The target is an antibiotic biosynthesis monooxygenase from Pseudomonadota, possibly a single domain of the protein.

Target sequence: MYAVTVLFDIRPEYESNFEARVVRQAAESLDLEPGCRVFDVCRDEDQRNRFFLYEIYDDDDAFRAHLESNHFQAFDDDIRAWVLKKKVWTYRRLRPLG

Starting nanobody sequence: QVQLQESGGGLVQPGGSLRLSCSASGSNFYIFYGGWYRQALGKQRELVANIYGGGRIKYIDSVKGRFTISRDNAKNMVYLQMNSLKPEDTAVYFCNAEIFYYSNRYQWDLYWGQGTQVTVSS

Here is the predicted structure of the unmutated complex.
Amino acid sequence: MYAVTVLFDIRPEYESNFEARVVRQAAESLDLEPGCRVFDVCRDEDQRNRFFLYEIYDDDDAFRAHLESNHFQAFDDDIRAWVLKKKVWTYRRLRPLG
Amino acid sequence: QVQLQESGGGLVQPGGSLRLSCSASGSNFYIFYGGWYRQALGKQRELVANIYGGGRIKYIDSVKGRFTISRDNAKNMVYLQMNSLKPEDTAVYFCNAEIFYYSNRYQWDLYWGQGTQVTVSS
């Protein structure tokens, strides 16, 4: 399985808007992408403008399909102006095996 | 590491043209996403146009037919050709990019430029 982590730093005035929008995107990815297995959204309790996403895909092709999807690109269009920083890392998930 | 630098802004009369350029400094990367945003005084930053690595392009309705986004992959440049400029196009224009690192294939980052002023006034 292919693991993806995303760190977002969001402009403080848009924290609540981003939370609502990214939670909706997580649901859309899980519903619309057969290759999306996990889409966890976490918010830092101290640095409240910081969000952490943990995503699991079947493979790198499934992640590419996510990036090319209309629903992801609509999300990206909606939120990009709110983003101060975004960092993405990808991994092969070794455990659990699947 | 990567820095985005906009150029090509300035003062122009209505109906005029400008070409904005965004250069990404550094080596061993490619631009996955390139975009132009603008922020008028007292307004929120809004999308103008973008181009994805696969070539998909989007424009907001108010600039369709007047603006053209393009990319030169060999030079790590993103361009915005702005024709038939109107006073409502007056804003600071920002380059936005997501950079994928060849030497660190497990990471990519989002960057903003510092902005270039475009003023359309008679």

The site has a helical part, including target Q73, D76, D77 and R80, and a strand running through target K86, V88 and T90. The nanobody's CDR2 faces the helical part, while its CDR3 pairs with the strand, backbone to backbone. All structures and binding effects here are computed estimates that have not been tested experimentally.

Changes always refer to binder residues. Each variant is made from the working design, initially the starting nanobody, and its changes carry forward only if predicted affinity increases.

Problem: Binder Y33 rests against target R80, while binder E98 forms salt bridges with target R80 and K86, close to the like-charged D76. What does Y33G+E98N do?

Solution: Predicted affinity decreases sharply, and no reliable binding arrangement emerges. Removing both an aromatic ring and a negative charge probably leaves target R80 poorly supported.

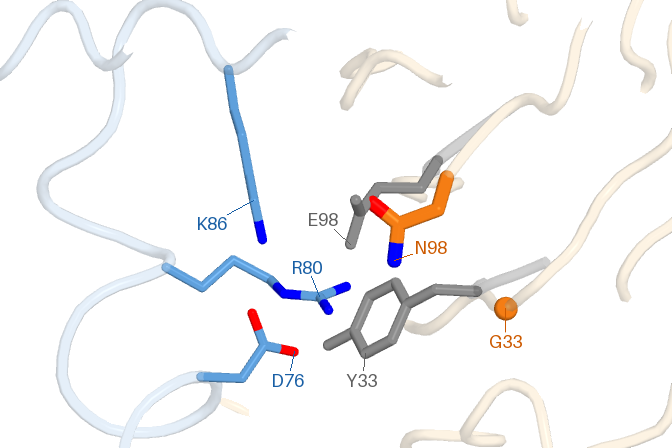
E98N+Y33G beside target D76, R80 and K86, with old side chains gray, new ones orange and target residues blue. Here and below, any dashes link polar atoms that lie close in one sampled model; the text goes by what most predictions agree on, which may be fewer bonds.

Problem: Binder N96 hydrogen-bonds to target R80, and binder E98 pairs with target R80 and K86. How does N96D+E98D fare?

Solution: It is predicted to be damaging. Both aspartates form salt bridges with target R80, but position 98 no longer reaches target K86. Crowding acids around the same arginine may be unfavorable.

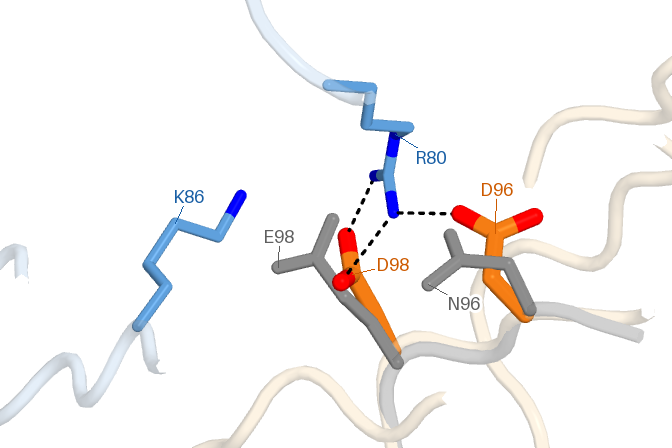
E98D+N96D with target R80 and K86.

Problem: Binder K58 forms a salt bridge with target D77, as binder E98 does with target R80 and K86. What follows from K58F+E98Q?

Solution: A large decrease in predicted affinity follows, and the nanobody cannot be placed with confidence. Lost charge pairing is the likely cause, though either change could dominate.

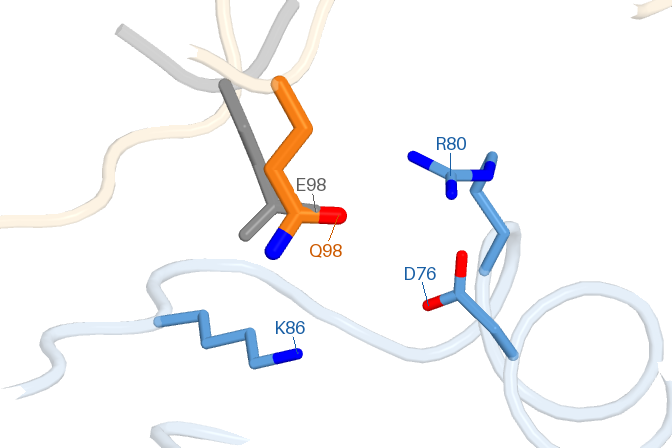
E98Q with target D76, R80 and K86.

Problem: Binder N96 hydrogen-bonds to target R80, and binder Y106 bonds through its backbone to target T90. What is expected of N96Q+Y106S?

Solution: Predicted affinity decreases. Serine keeps the backbone bond and glutamine still bonds to target R80, but binder Y37 loses contact with that arginine. The longer amide may disturb the packing there.

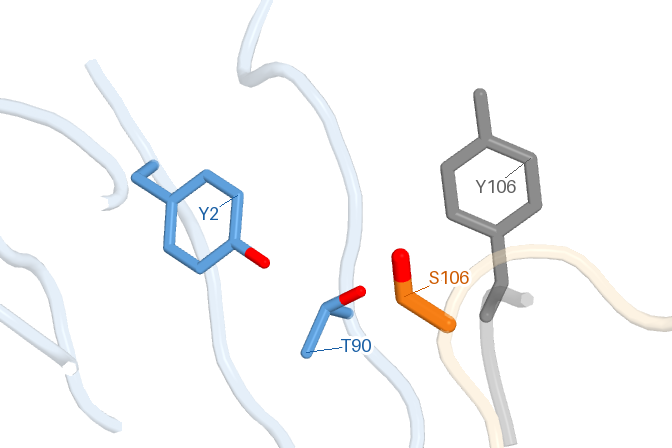
Y106S with target Y2 and T90.

Problem: Binder Y52 touches target Q73 and hydrogen-bonds to D76, while binder Y106 pairs with the backbone of target T90. How does Y52F+Y106V compare?

Solution: The pair is predicted to be tolerated. Phenylalanine only grazes target D76, while valine keeps the backbone bond and settles against target T90. Either the lost contacts matter little or the changes offset each other.

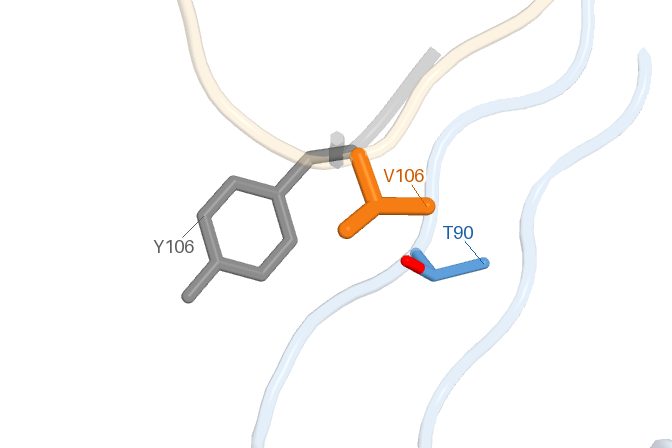
Y106V with target T90.

Problem: Binder N96 bonds to target R80, and binder Q107 lies against target W89. What happens with N96Y+Q107I?

Solution: The variant is predicted to be severely damaging and yields no dependable complex. A bulky ring at position 96 may crowd target R80, although the isoleucine cannot be cleared of blame.

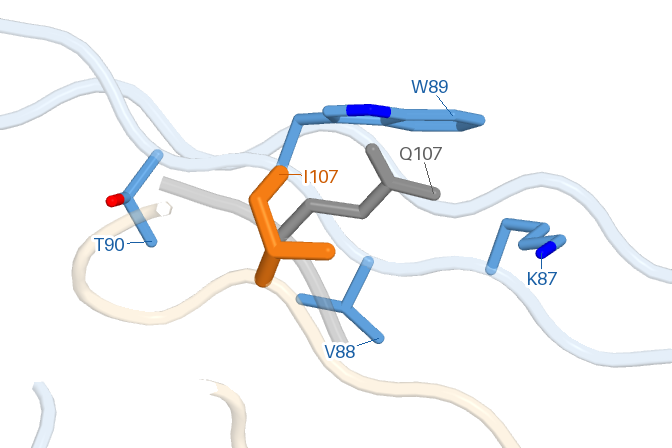
Q107I with target K87, V88, W89 and T90.

Problem: Binder R56 hydrogen-bonds to target N70 and Q73, and binder L110 nestles among target R80, V83 and K86. What does R56H+L110F do?

Solution: Predicted affinity decreases. Histidine makes no lasting contact, while phenylalanine keeps leucine's partners and adds target K85. The cost could lie in the lost hydrogen bonds or in accommodating the ring.

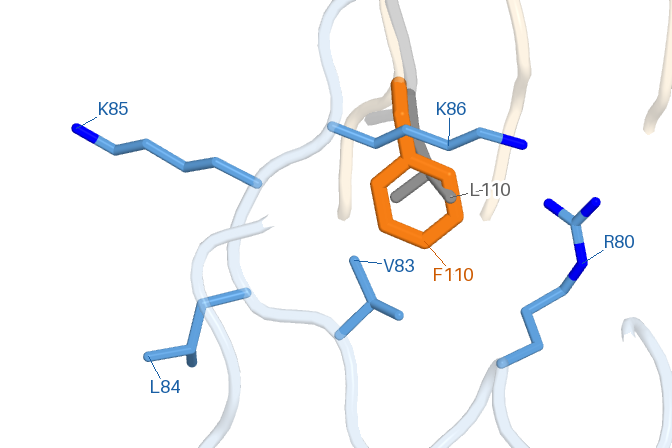
L110F with target R80, V83, K85 and K86.

Problem: Binder Y33 and L110 both touch target R80, and the leucine also meets target V83 and K86. How does Y33W+L110W fare?

Solution: Predicted affinity decreases steeply, leaving the binding arrangement uncertain. One or both tryptophans may be too large for the space around target R80.

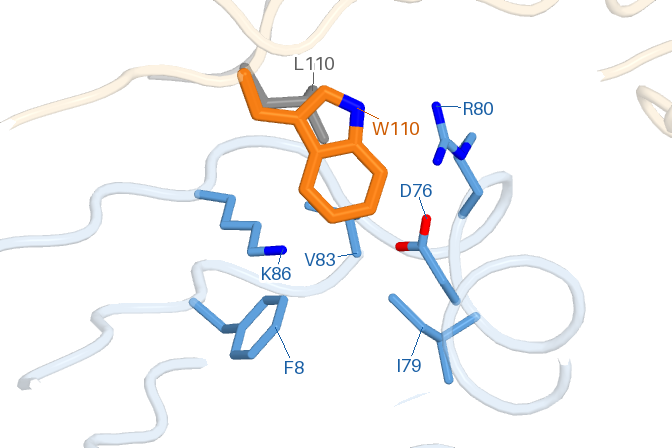
L110W with target residues including I79, R80, V83 and K86.

Problem: Binder F100 has no consistent target contact, whereas binder L110 touches target R80, V83 and K86. What follows from F100S+L110M?

Solution: Predicted affinity increases, and this becomes the working design. Serine also stays clear of the target. Methionine lies against target V83, K85 and K86 and retains the backbone bond to K86. Its flexibility may suit this surface, but an indirect effect of serine on the loop is also possible.

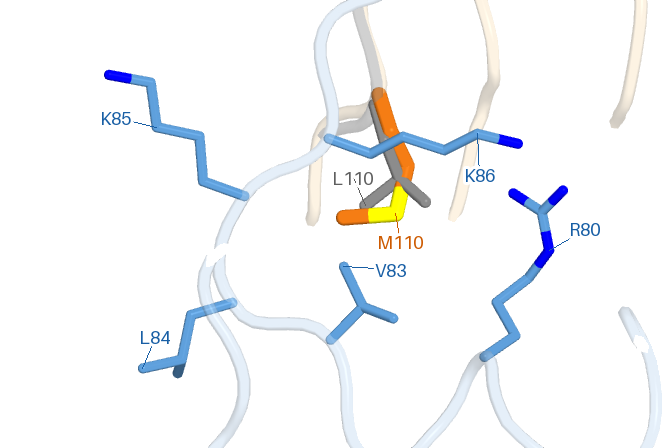
L110M with target R80, V83, K85 and K86.

Problem: In the working design, binder F32 touches target L67 and binder Y33 touches target R80. What is expected of F32M+Y33F?

Solution: Predicted affinity is essentially unchanged. Methionine gives up target L67, while phenylalanine stays against target R80. Neither that leucine contact nor the tyrosine hydroxyl seems essential.

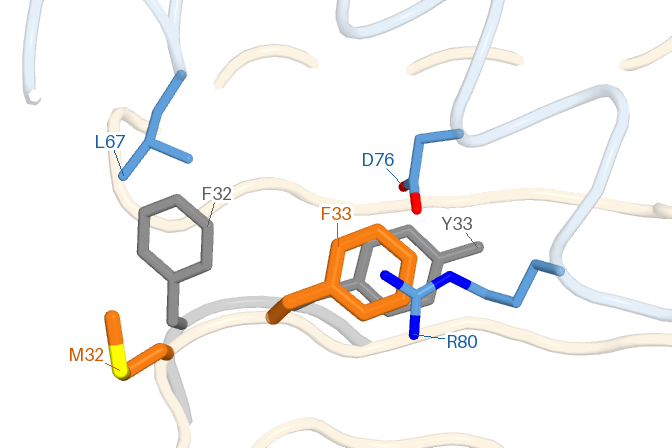
Y33F+F32M with target L67, D76 and R80.

Problem: Binder Y52 contacts target Q73 and D76, and binder E98 pairs with target R80 and K86. What does Y52R+E98D do?

Solution: It is predicted to be strongly advantageous and becomes the working design. Arginine forms salt bridges with target D76 and D77, despite lying near R80, and aspartate keeps the bridge to R80 while releasing K86. Binder Y106 trades its backbone bond with target T90 for contacts with F63 and R64. Better charge matching along the helix is plausible, but neither change can be credited alone.

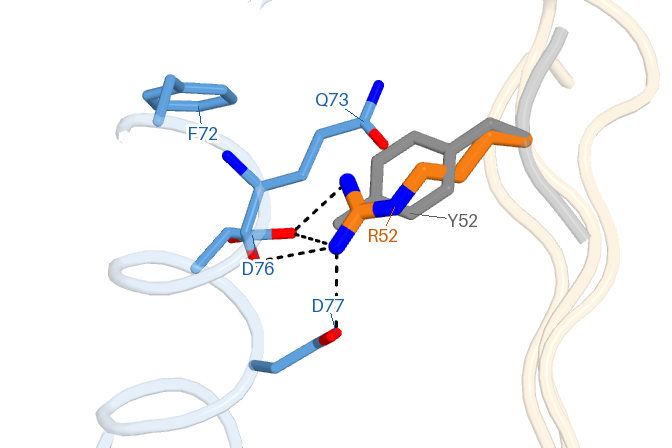
Y52R with target F72, Q73, D76 and D77.

Problem: Binder Y106 now touches target F63, R64 and L67, and binder Q107 rests on target W89. How does Y106G+Q107D compare?

Solution: Predicted affinity holds about level. Glycine makes only glancing contacts, while aspartate stays on target W89 and adds hydrogen bonding to T90. The gain may balance the loss.

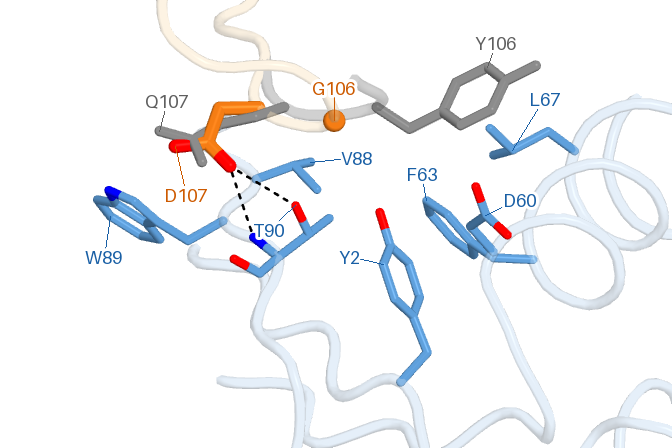
Y106G+Q107D with target residues including F63, L67, W89 and T90.

Problem: Binder Y33 touches target R80, binder R56 bonds to target N70 and Q73, binder Q107 meets target W89, and binder W108 covers target F63, L67 and V88. What happens with Y33N+R56N+Q107D+W108Y?

Solution: The combination is predicted to be tolerated, without a gain. The asparagines largely disengage. Aspartate bonds to target T90, and tyrosine bonds to target K86 while keeping the backbone pairing with V88. New strand contacts may compensate for those lost on the helix.

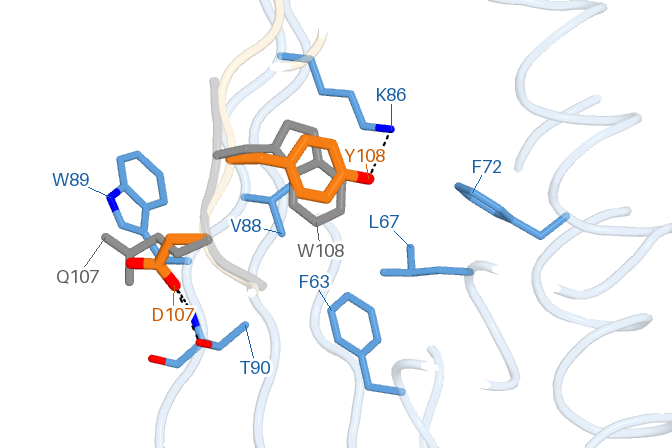
W108Y+Q107D with target residues including K86, V88, W89 and T90.

Problem: Binder Y106 touches target F63, R64 and L67, and binder Q107 meets target W89. Binder W108 covers target F63, L67 and V88, and binder D109 forms a salt bridge with target K87. What follows from Y106G+Q107D+W108Y+D109E?

Solution: Predicted affinity increases, making this the working design. Glycine merely brushes the target, aspartate bonds to target T90, and tyrosine bonds to target K86 while touching L67 and V88. Glutamate lies against target K87 without the salt bridge. Only D109E is previously untried, but its contacts do not explain the gain, so the changes may act together to seat the loop.

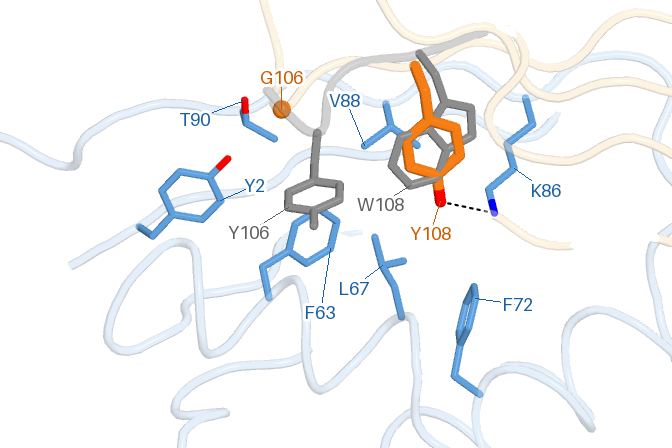
W108Y+Y106G with target residues including L67, K86, V88 and T90.

Problem: Binder Y33 touches target R80, while binder Y108 hydrogen-bonds to target K86 and pairs with the backbone of V88. How does Y33Q+Y108P fare?

Solution: It is predicted to be highly damaging. Glutamine scarcely reaches target D76 and R80, and proline only skims target V88. Proline is the likelier culprit, since it lacks the backbone NH used in strand pairing and an amide at position 33 was tolerated earlier.

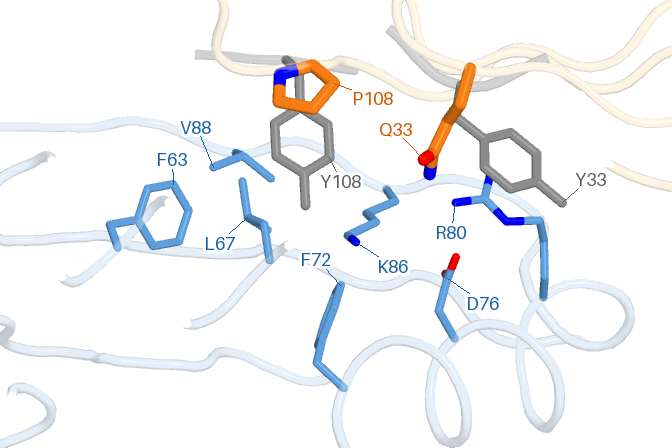
Y108P+Y33Q with target residues including D76, R80, K86 and V88.

Problem: Binder Y33 and D98 engage target R80, binder R52 bridges target D76 and D77, and binder D107 contacts target W89 and T90. What does Y33T+R52G+D98Y+D107N do?

Solution: Predicted affinity decreases. Threonine makes little contact and glycine none that lasts, while asparagine preserves the contacts at position 107. Tyrosine hydrogen-bonds to target D76, R80 and K86, which probably fails to make up for the lost salt bridges.

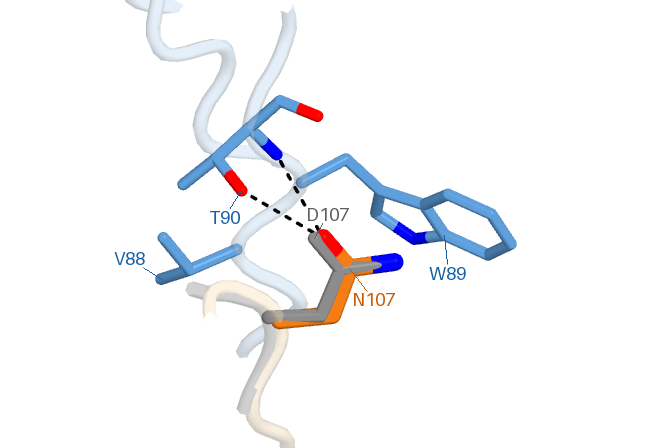
D107N with target V88, W89 and T90.

Problem: Binder F32 currently has no stable target contact, and binder D107 touches target W89 and bonds to T90. What is expected of F32M+D107Q?

Solution: There is little change in predicted affinity. Methionine remains unengaged, and glutamine keeps target W89 but loses the bonds to T90. Those bonds seem dispensable, perhaps because binder M110 gains packing against target R80 and K86.

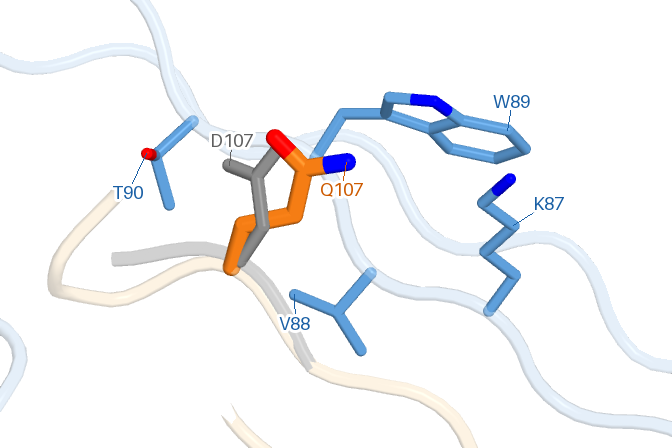
D107Q with target K87, V88, W89 and T90.

Problem: Binder Y33 rests on target R80, and binder R52 contacts target Q73 and forms salt bridges with D76 and D77. How does Y33T+R52Y compare?

Solution: These changes are predicted to be tolerated, and the working design stands. Threonine makes only faint contact, while tyrosine hydrogen-bonds to target D76, D77 and the Q73 backbone. A neutral donor can apparently serve here, so the earlier gain from Y52R+E98D need not come from arginine's charge.

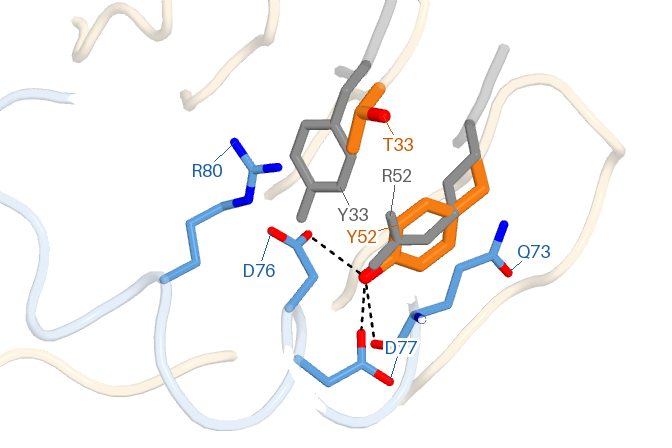
R52Y+Y33T with target Q73, D76, D77 and R80.

The best design overall carries Y52R+E98D+F100S+Y106G+Q107D+W108Y+D109E+L110M. Its predicted affinity is far above that of the starting nanobody, and its interface is modeled with confidence.

Final sequence: QVQLQESGGGLVQPGGSLRLSCSASGSNFYIFYGGWYRQALGKQRELVANIRGGGRIKYIDSVKGRFTISRDNAKNMVYLQMNSLKPEDTAVYFCNADISYYSNRGDYEMYWGQGTQVTVSS

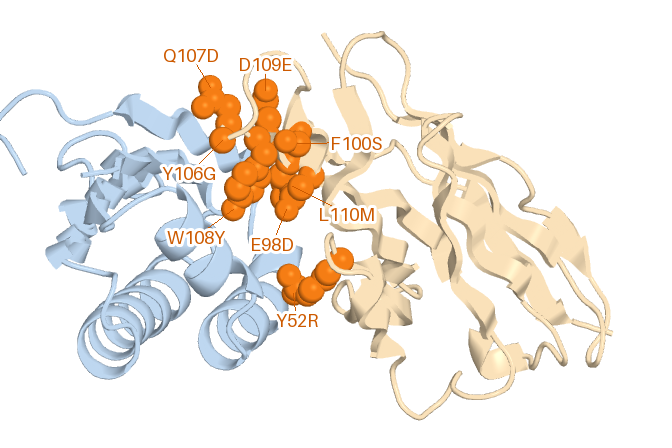
The final complex, with the target pale blue, the binder pale orange and side chains that differ from the start shown as orange spheres.

Because the changes come in groups, the preferences at single positions are inferences. On the helical side, the predictions favor an acid at binder position 98 and a small neutral amide at 96, both facing target R80. Target D76 and D77 suit a long hydrogen-bond donor at binder position 52, either arginine or tyrosine, with binder K58 alongside.

Along the strand, the predictions favor intact backbone pairing from binder positions 108 and 110 to target V88 and K86, with an aromatic side chain at 108 and a flexible hydrophobic one such as methionine at 110. Binder positions 32, 33, 106 and 107 appear more permissive. The predictions argue against neutralizing position 98, enlarging 96, placing bulky rings at 110 or interrupting the strand with proline at 108.